# Shaping a minibinder against a Rhodobacterales monooxygenase

An arginine on one of the helices of this antibiotic biosynthesis monooxygenase from Rhodobacterales offers a binder several kinds of chemistry: a positive tip, a long stem to pack against and a backbone that can accept hydrogen bonds. Nearby lie a partly hydrophobic strand and a proline-rich tail. Our starting point is a 68-residue minibinder with three helices.

Target sequence: MIELTGELICYGPEADTVRQYLPDHVALTRAESGCILFDVQPVGGGIWTVHEQFEDRATFEAHQARTQASPWGQATAGILRRYDVREVEPPPEEQPMPEHVHEPPPDPAM

Starting binder: ESSEERLKRYYRMFRRNFRFALRYNKGMSFESLKEYYLNSFREEVEALGVKDAKEVINYFEYYLERLR

Modelled complex:
Amino acid sequence: MIELTGELICYGPEADTVRQYLPDHVALTRAESGCILFDVQPVGGGIWTVHEQFEDRATFEAHQARTQASPWGQATAGILRRYDVREVEPPPEEQPMPEHVHEPPPDPAM
Amino acid sequence: ESSEERLKRYYRMFRRNFRFALRYNKGMSFESLKEYYLNSFREEVEALGVKDAKEVINYFEYYLERLR
């Protein structure tokens, strides 16, 4: 599994560019084969945290190629990125979505 | 990938997104994090057009509350 963590650090009007192009980029990335996790969160001061996980190197590189050619990639190419990429072991398998989503969940604590 | 398979994959993905956000949170309120990830999940699930979208969204919200 390939994991990317880091920050996108915007100056001046770059934050407006990110706000404009990010929604489609996130949706397209999450639809990509092999995308396990993709999250980009604003934390203030023109900074976004970036968390990505992909099944393998091939799906990660396919994502990078699509991203570089995309409107997002072209519009944000000059924005500072402080990324760390590493190969990691997959986390333990999580509990699946319930088979019977029609069962009401317990009410939240009042 | 069928819409049903994508729903299951997105449910797992968004649970991971939220748990990572909680672990590395730097001063955002639980309410702000919950609202952000719930709205993001709702938008993606509604775009799939699946029959049980509202029920899955409600179940996801309940899951997030349990992590408070």
């Amino acid at each position: 599994m390939i994991e990317l963590t880091g920050e996108l650090i915007c100056y001046g009007p770059e934050a407006d560019t990110v706000r404009q192009y990010l929604p489609d980029h996130v949706a397209l990335t999450r639809a990509e084969s092999g995308c396990i996790l993709f999250d980009v969160q604003p934390v203030g001061g023109g900074i976004w945290t970036v968390h990505e996980q992909f099944e393998d190197r091939a799906t990660f590189e396919a994502h990078q190629a699509r991203t570089q050619a995309s409107p997002w990639g072209q519009a944000t190419a000059g924005i500072l990125r402080r990324y760390d990429v590493r190969e990691v072991e997959p986390p333990p398998e999580e509990q699946p979505m319930p088979e019977h989503v029609h069962e009401p969940p317990p009410d939240p604590a009042m | 990938e069928s819409s049903e398979e994508r729903l299951k994959r997105y449910y797992r993905m968004f649970r991971r997104n939220f748990r990572f956000a909680l672990r590395y949170n730097k001063g955002m309120s639980f309410e702000s994090l919950k609202e952000y990830y719930l709205n993001s999940f709702r938008e993606e699930v509604e775009a799939l057009g699946v029959k049980d979208a509202k029920e899955v969204i409600n179940y996801f919200e309940y899951y997030l509350e349990r992590l408070r």

The binder's first helix lies across target R30 and the strand carrying I36, L37 and D39. Its second helix meets target D39 and Q41, while its first and third both contact the tail around target M97. Every structure here is a computed model, so read each effect on binding as a prediction rather than a measurement. All mutations are in the binder, and each design is built on the running best and compared with it.

## 1. F20Y

The change is F20Y, and the binder's predicted hold on the target is tighter. In the first helix, F20 packs against target L37. Tyrosine keeps that contact, also packs against target H51 and forms a hydrogen bond with target Q53. The added hydroxyl probably suits a spot where a hydrophobic patch borders polar side chains. F20Y is carried forward.

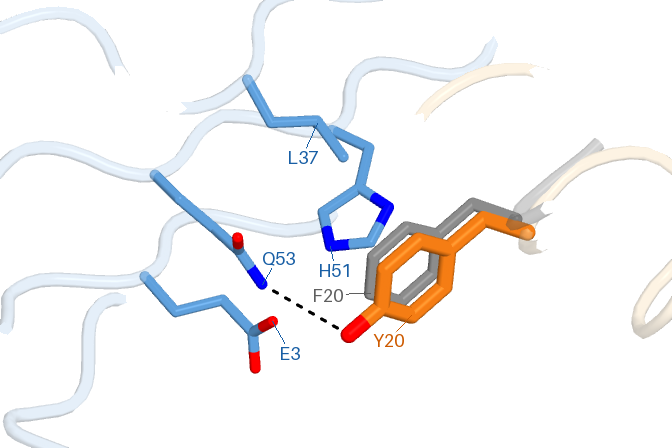
F20Y near target E3, L37, H51 and Q53, with the old side chain in gray, the new one in orange and target residues in blue. Here and below, any dashes link polar atoms that lie close in one sampled model; the text counts only contacts that most of the models share.

## 2. F14I

Benchmarked against the running best, the F14I variant ranks far lower for predicted binding. F14, also in the first helix, rests against target R30, and with isoleucine the model finds no reliable placement for the binder. A flat aromatic ring is a good partner for arginine, and a smaller, branched side chain may be unable to replace it. F14 stays.

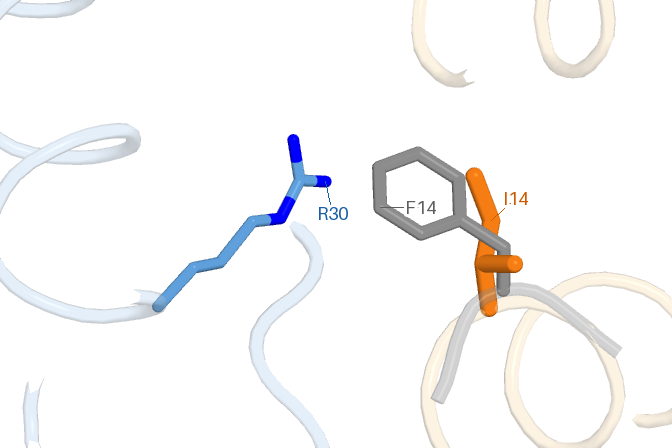
F14I beside target R30, with the variant laid onto the earlier design's pose.

## 3. R9I/R12K

R9I/R12K raises a flag for a large predicted loss of affinity. Before these first-helix mutations, binder R9 hydrogen-bonds to the backbone of target R30 and A31, while binder R12 only grazes target E94. Afterward, the complex cannot be modeled with confidence. Isoleucine has no side-chain hydrogen-bond donor, whereas lysine preserves a positive charge, so R9I is the likelier cause, though the pair cannot be separated here. Neither is kept.

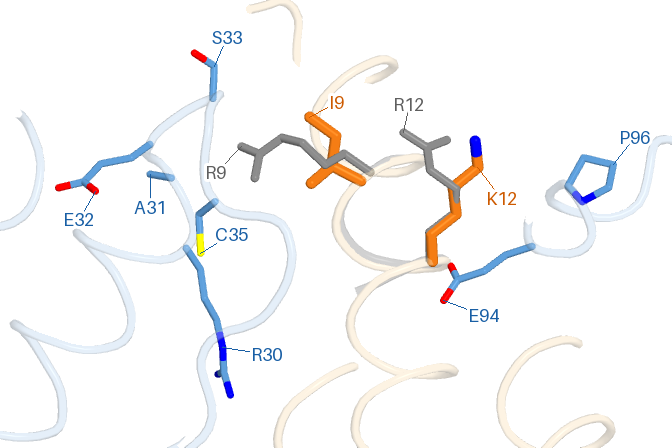
R9I/R12K with target R30, A31, C35 and E94, the variant superimposed on the earlier pose.

## 4. M13Y/Y59R

With M13Y/Y59R, the modeled hold on the target is far looser. Binder M13, in the first helix, nestles against target R30, C35 and I36. Binder Y59, in the third, lies on target P98, V101 and P105. The variant has no dependable bound arrangement. A rigid ring may crowd the space that methionine fills, and arginine may be a poor match for the tail's nonpolar surface. Either or both could be responsible, and both are discarded.

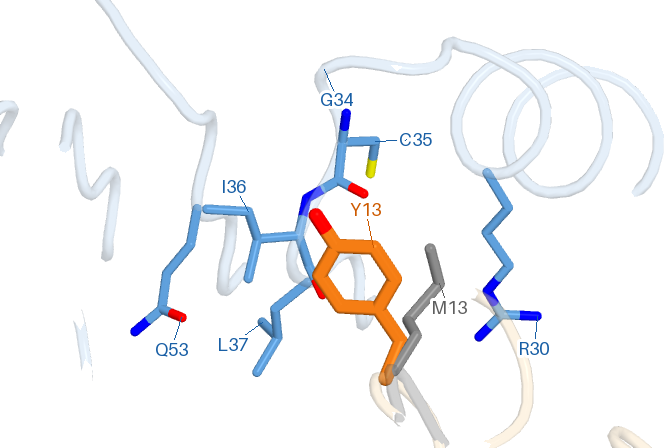
M13Y near target R30, C35, I36 and L37, shown on the earlier design's pose.

## 5. Y10F

Compared with the running best, Y10F places far lower in predicted binding. Both rings pack against target R30 from the first helix, but the surroundings change. Binder R6 loses its contact with target A31, binder R9 loses its hydrogen bond to the A31 backbone, and binder R16 comes off target L37. The tyrosine hydroxyl may help seat this helix, since removing it is felt well beyond position 10. Y10 is retained.

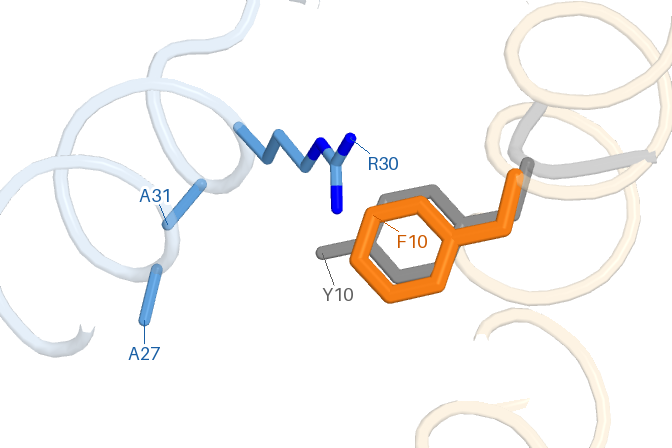
Y10F alongside target A27, R30 and A31.

## 6. E44D

The flag on E44D is a predicted drop in affinity. Binder E44, in the second helix, forms a salt bridge with target R30, and aspartate forms one too. The contacts therefore do not explain the loss. Aspartate is shorter and generally less favorable in a helix, and either property could matter. The running best keeps E44.

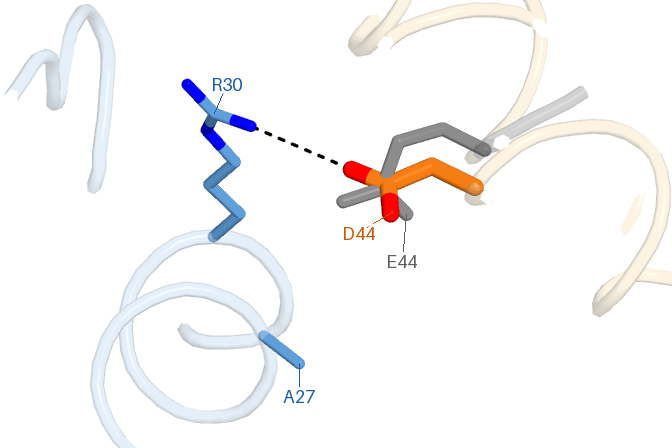
E44D with target A27 and R30.

## 7. S40E

Making the S40E mutation tightens the predicted hold. Serine at this second-helix position hardly reaches target R30. Glutamate forms a salt bridge with it, while also bringing a negative charge close to target D39. The attraction may help, but it comes with repulsion, and one comparison cannot show that the bridge causes the gain. S40E joins F20Y in the running best.

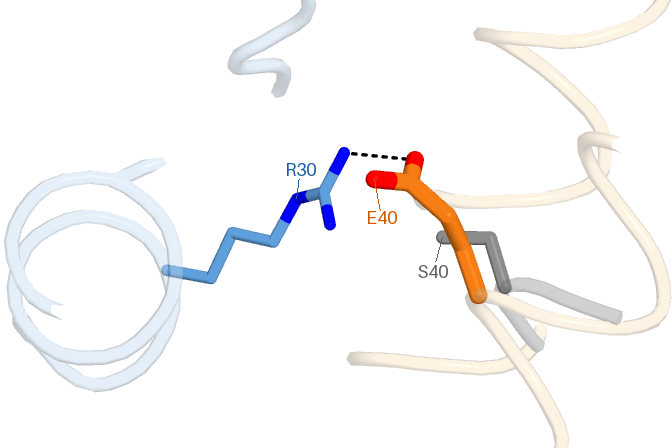
S40E next to target R30.

## 8. R12L

Set against the running best, the R12L variant ranks far lower for computed binding. Binder R12 has no consistent target contact in the running best. Leucine only brushes target E94, Q95 and P96, and binder Y36 loses its packing against target Q41. These small shifts hardly account for so large a loss. One possibility is that a positive charge helps near this acidic stretch of the tail even without a lasting contact. R12 stays.

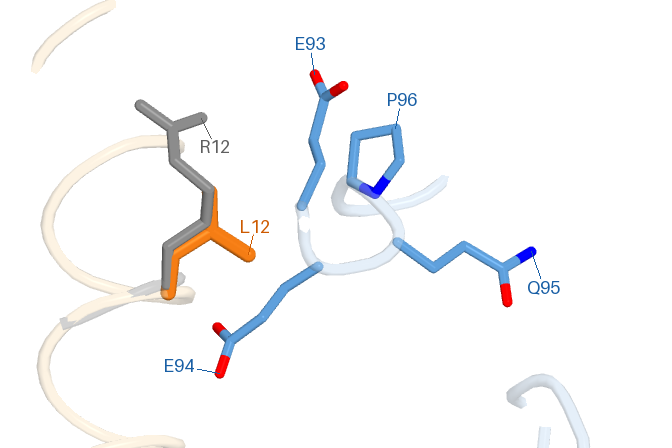
R12L near target E93, E94, Q95 and P96.

## 9. N17M

N17M is flagged for a large predicted gain in affinity. In the first helix, N17 packs against target L37 and D39. Methionine keeps both contacts and extends to target R30, while neighboring binder M13 gains a contact with target L37. A longer, flexible, nonpolar side chain probably fills the space between the arginine and the strand better than a small polar amide does. N17M is carried forward.

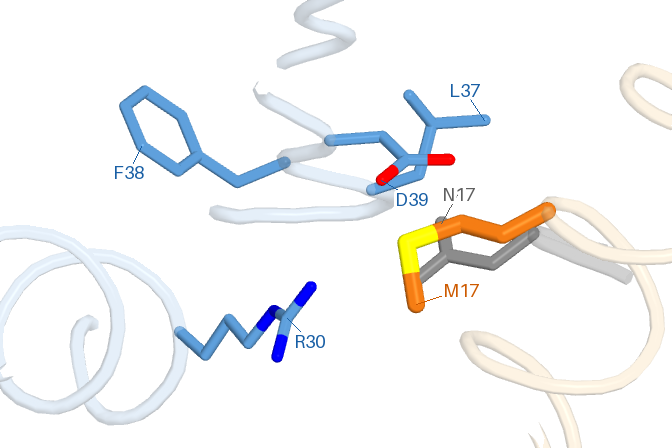
N17M among target R30, L37, F38 and D39.

## 10. E31D

After E31D, the predicted hold is neither appreciably tighter nor looser. Neither acid makes a lasting target contact from this part of the second helix. Elsewhere, the salt bridge between binder E44 and target R30 disappears, as does the packing of binder V56 on target V101. Individual contacts can evidently vanish from a model with little overall effect. The running best is unchanged.

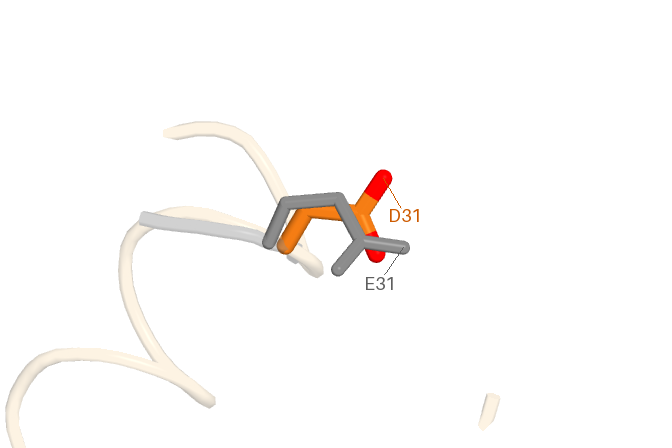
E31D, with no target residue close enough to be drawn.

## 11. S32E

Benchmarked against the running best, S32E comes out about level for predicted binding. This second-helix position stays clear of the target as either serine or glutamate. The added charge has no partner across the interface, which plausibly explains why it matters so little. S32E is not adopted.

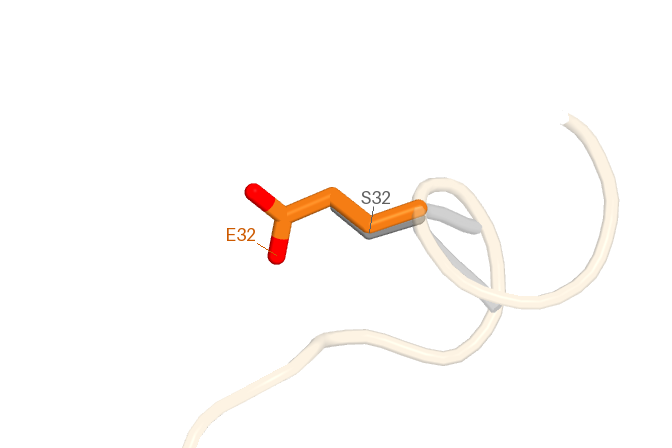
S32E, with no target residue near enough to show.

## 12. K34V

K34V draws a flag for a predicted affinity loss. Neither lysine nor valine steadily contacts the target from this site in the second helix. Yet binder K8 loses its packing on target M97, and binder V56 loses its packing on target V101. The effect appears indirect: valine is a poorer helix former and might disturb the bundle that holds the tail. K34 remains.

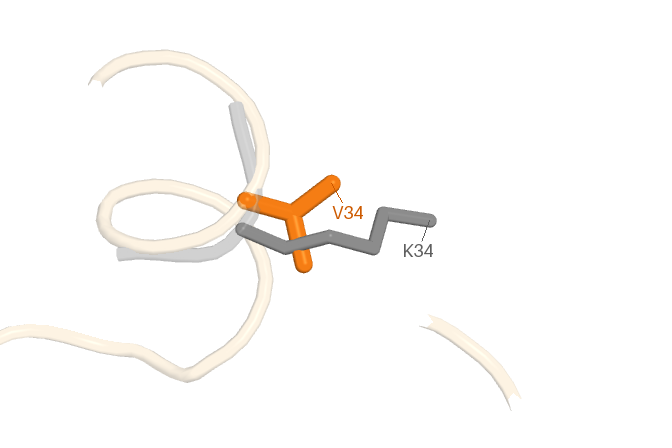
K34V, which has no target residue within drawing distance.

## 13. E40T

The E40T change leaves the modeled hold about the same. Threonine only skims target R30, giving up glutamate's salt bridge but also removing the charge near target D39. Binder E44 loses its bridge to R30 as well, and binder Y11 gains packing on target P96.

This result tempers the lesson of S40E, because a salt bridge at position 40 is evidently dispensable. Lost attraction may be offset by relieved repulsion, or both glutamate and threonine may simply fill the site better than serine. The running best keeps E40.

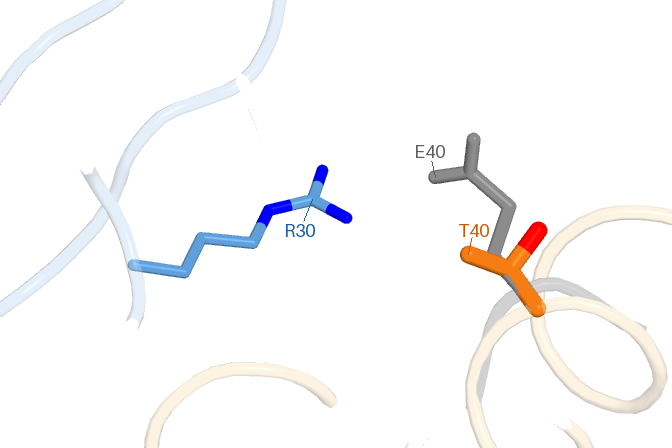
E40T beside target R30.

## 14. M13R

Relative to the running best, M13R ranks far lower for predicted binding. Binder M13 sits against target R30, C35, I36 and L37, and the arginine variant yields no trustworthy docked structure. The mutation would put a positive charge in a largely nonpolar site beside the target's own arginine. Together with M13Y/Y59R, this suggests a site with little tolerance for larger, more polar side chains, although only M13R tests it alone. M13 stays.

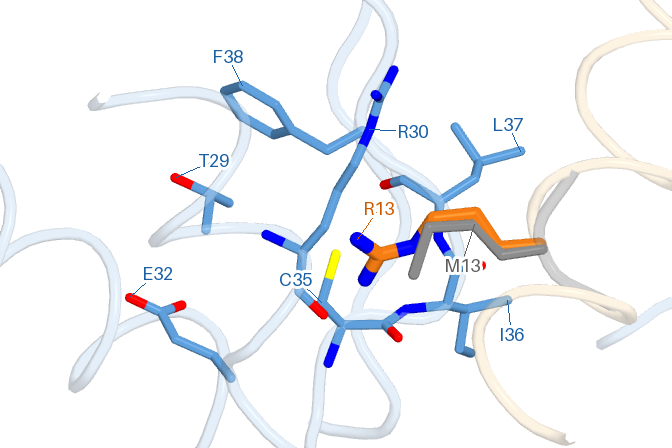
M13R near target R30, C35, I36 and L37, overlaid on the earlier design's pose.

## 15. Y36S/E44F

The flag on Y36S/E44F is little predicted change in affinity. In the second helix, serine gives up the hydrogen bond and packing that binder Y36 makes with target Q41. Phenylalanine trades the salt bridge from binder E44 to target R30 for packing on target A27 and R30.

Elsewhere, binder Y59 gains packing on target V101 and hydrogen bonds to the backbone of target H100 and E103. Binder L7 leaves target M97, and binder R9 and Y10 lose hydrogen bonds to the backbone of target C35 and A31, respectively. Gains and losses may cancel, so neither mutation can be called neutral on its own. The pair is set aside.

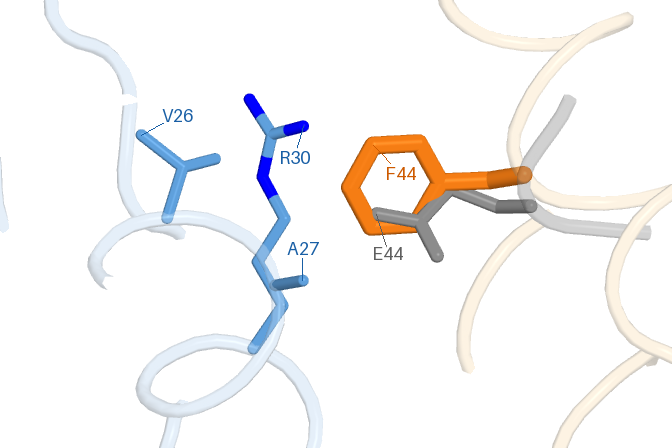
E44F with target V26, A27 and R30.

## 16. Y11K

Introducing Y11K makes the predicted hold far looser. Binder Y11 packs against target M97 from the first helix, and with lysine the model cannot settle on a credible complex. Aromatic rings pack well against methionine, so a narrow, charged side chain probably removes an important support for the tail. Y11 is kept.

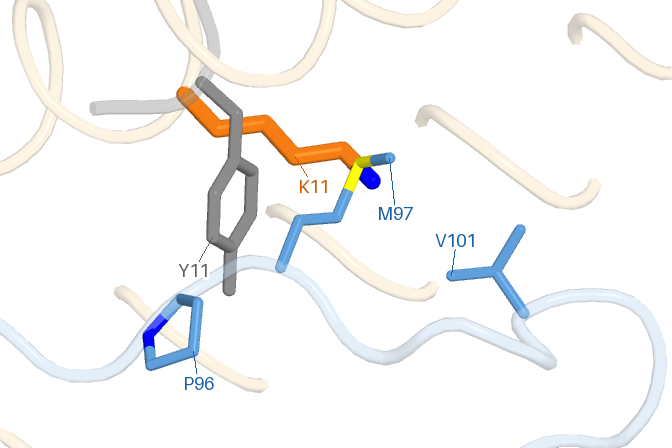
Y11K near target P96, M97 and V101, with the variant placed on the earlier pose.

## 17. Y36T/R66S

Against the running best, the Y36T/R66S variant ranks higher for predicted binding. Threonine in the second helix makes only glancing contact with target Q41, where tyrosine both packed and hydrogen-bonded. Position 66, in the third helix, has no stable target contact before or after.

Binder E40 now hydrogen-bonds to target Q41, and binder M17 gains packing on target F38. Meanwhile, binder R9 loses a hydrogen bond to the backbone of target E32, binder Y10 loses packing on target A31, and binder R15 loses its salt bridge with target E94. Removing the large ring might let neighbors settle against the strand, but Y36S brought no net gain in its own pairing, and R66S could contribute. Both mutations are kept, with the credit unresolved.

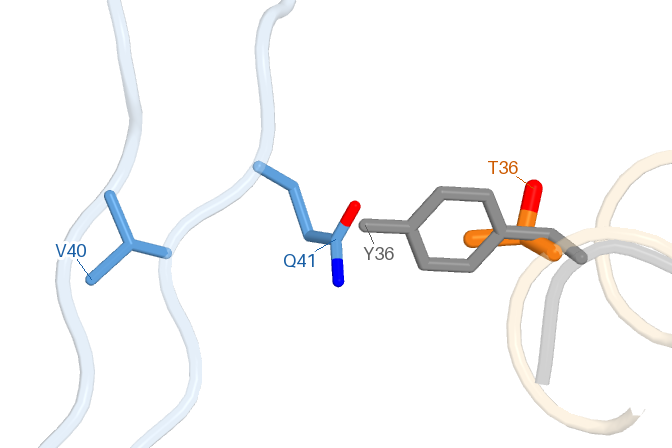
Y36T beside target V40 and Q41.

## What this target wants from a binder

The best design overall carries N17M/F20Y/Y36T/S40E/R66S. Its predicted binding is far better than that of the starting design, and its interface is modeled with confidence.

Final binder: ESSEERLKRYYRMFRRMFRYALRYNKGMSFESLKETYLNEFREEVEALGVKDAKEVINYFEYYLESLR

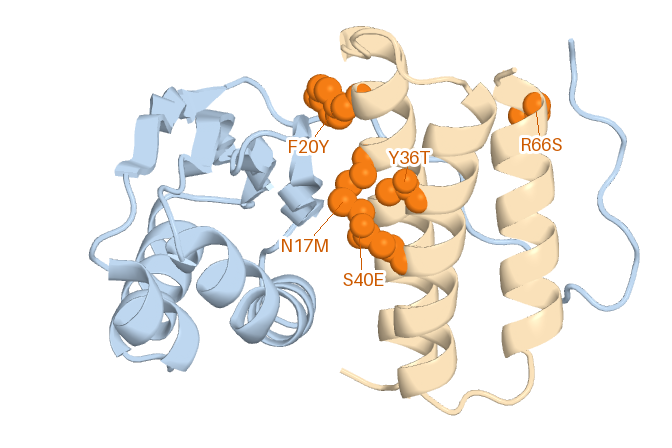
The final complex, with the target in pale blue, the binder in pale orange and side chains that differ from the start as orange spheres.

The predictions favor an interface carried by the binder's first helix. Around target R30, they favor tyrosine at binder position 10, phenylalanine at 14 and flexible, nonpolar methionines at 13 and 17, which also cover the strand at target L37. Tyrosine at 20 extends that surface and hydrogen-bonds to target Q53. Arginine at 9 bonds to the target backbone and appears worth keeping, though it was only changed in a pair.

Along the target's tail, the models favor an aromatic at binder position 11 against target M97, and arginine over leucine at 12. Binder Y59 and Y62 lie on the tail's prolines, but neither was tested alone. The second helix is more accommodating: glutamate or threonine serves at 40, glutamate is preferred to aspartate at 44, and position 36 need not be aromatic.

The predictions argue against placing a positive charge at binder position 11 or 13, removing the ring at 14 or the hydroxyl at 10, and putting valine at 34, even though it lies away from the target. The largest predicted gain comes from extending nonpolar packing between target R30 and L37.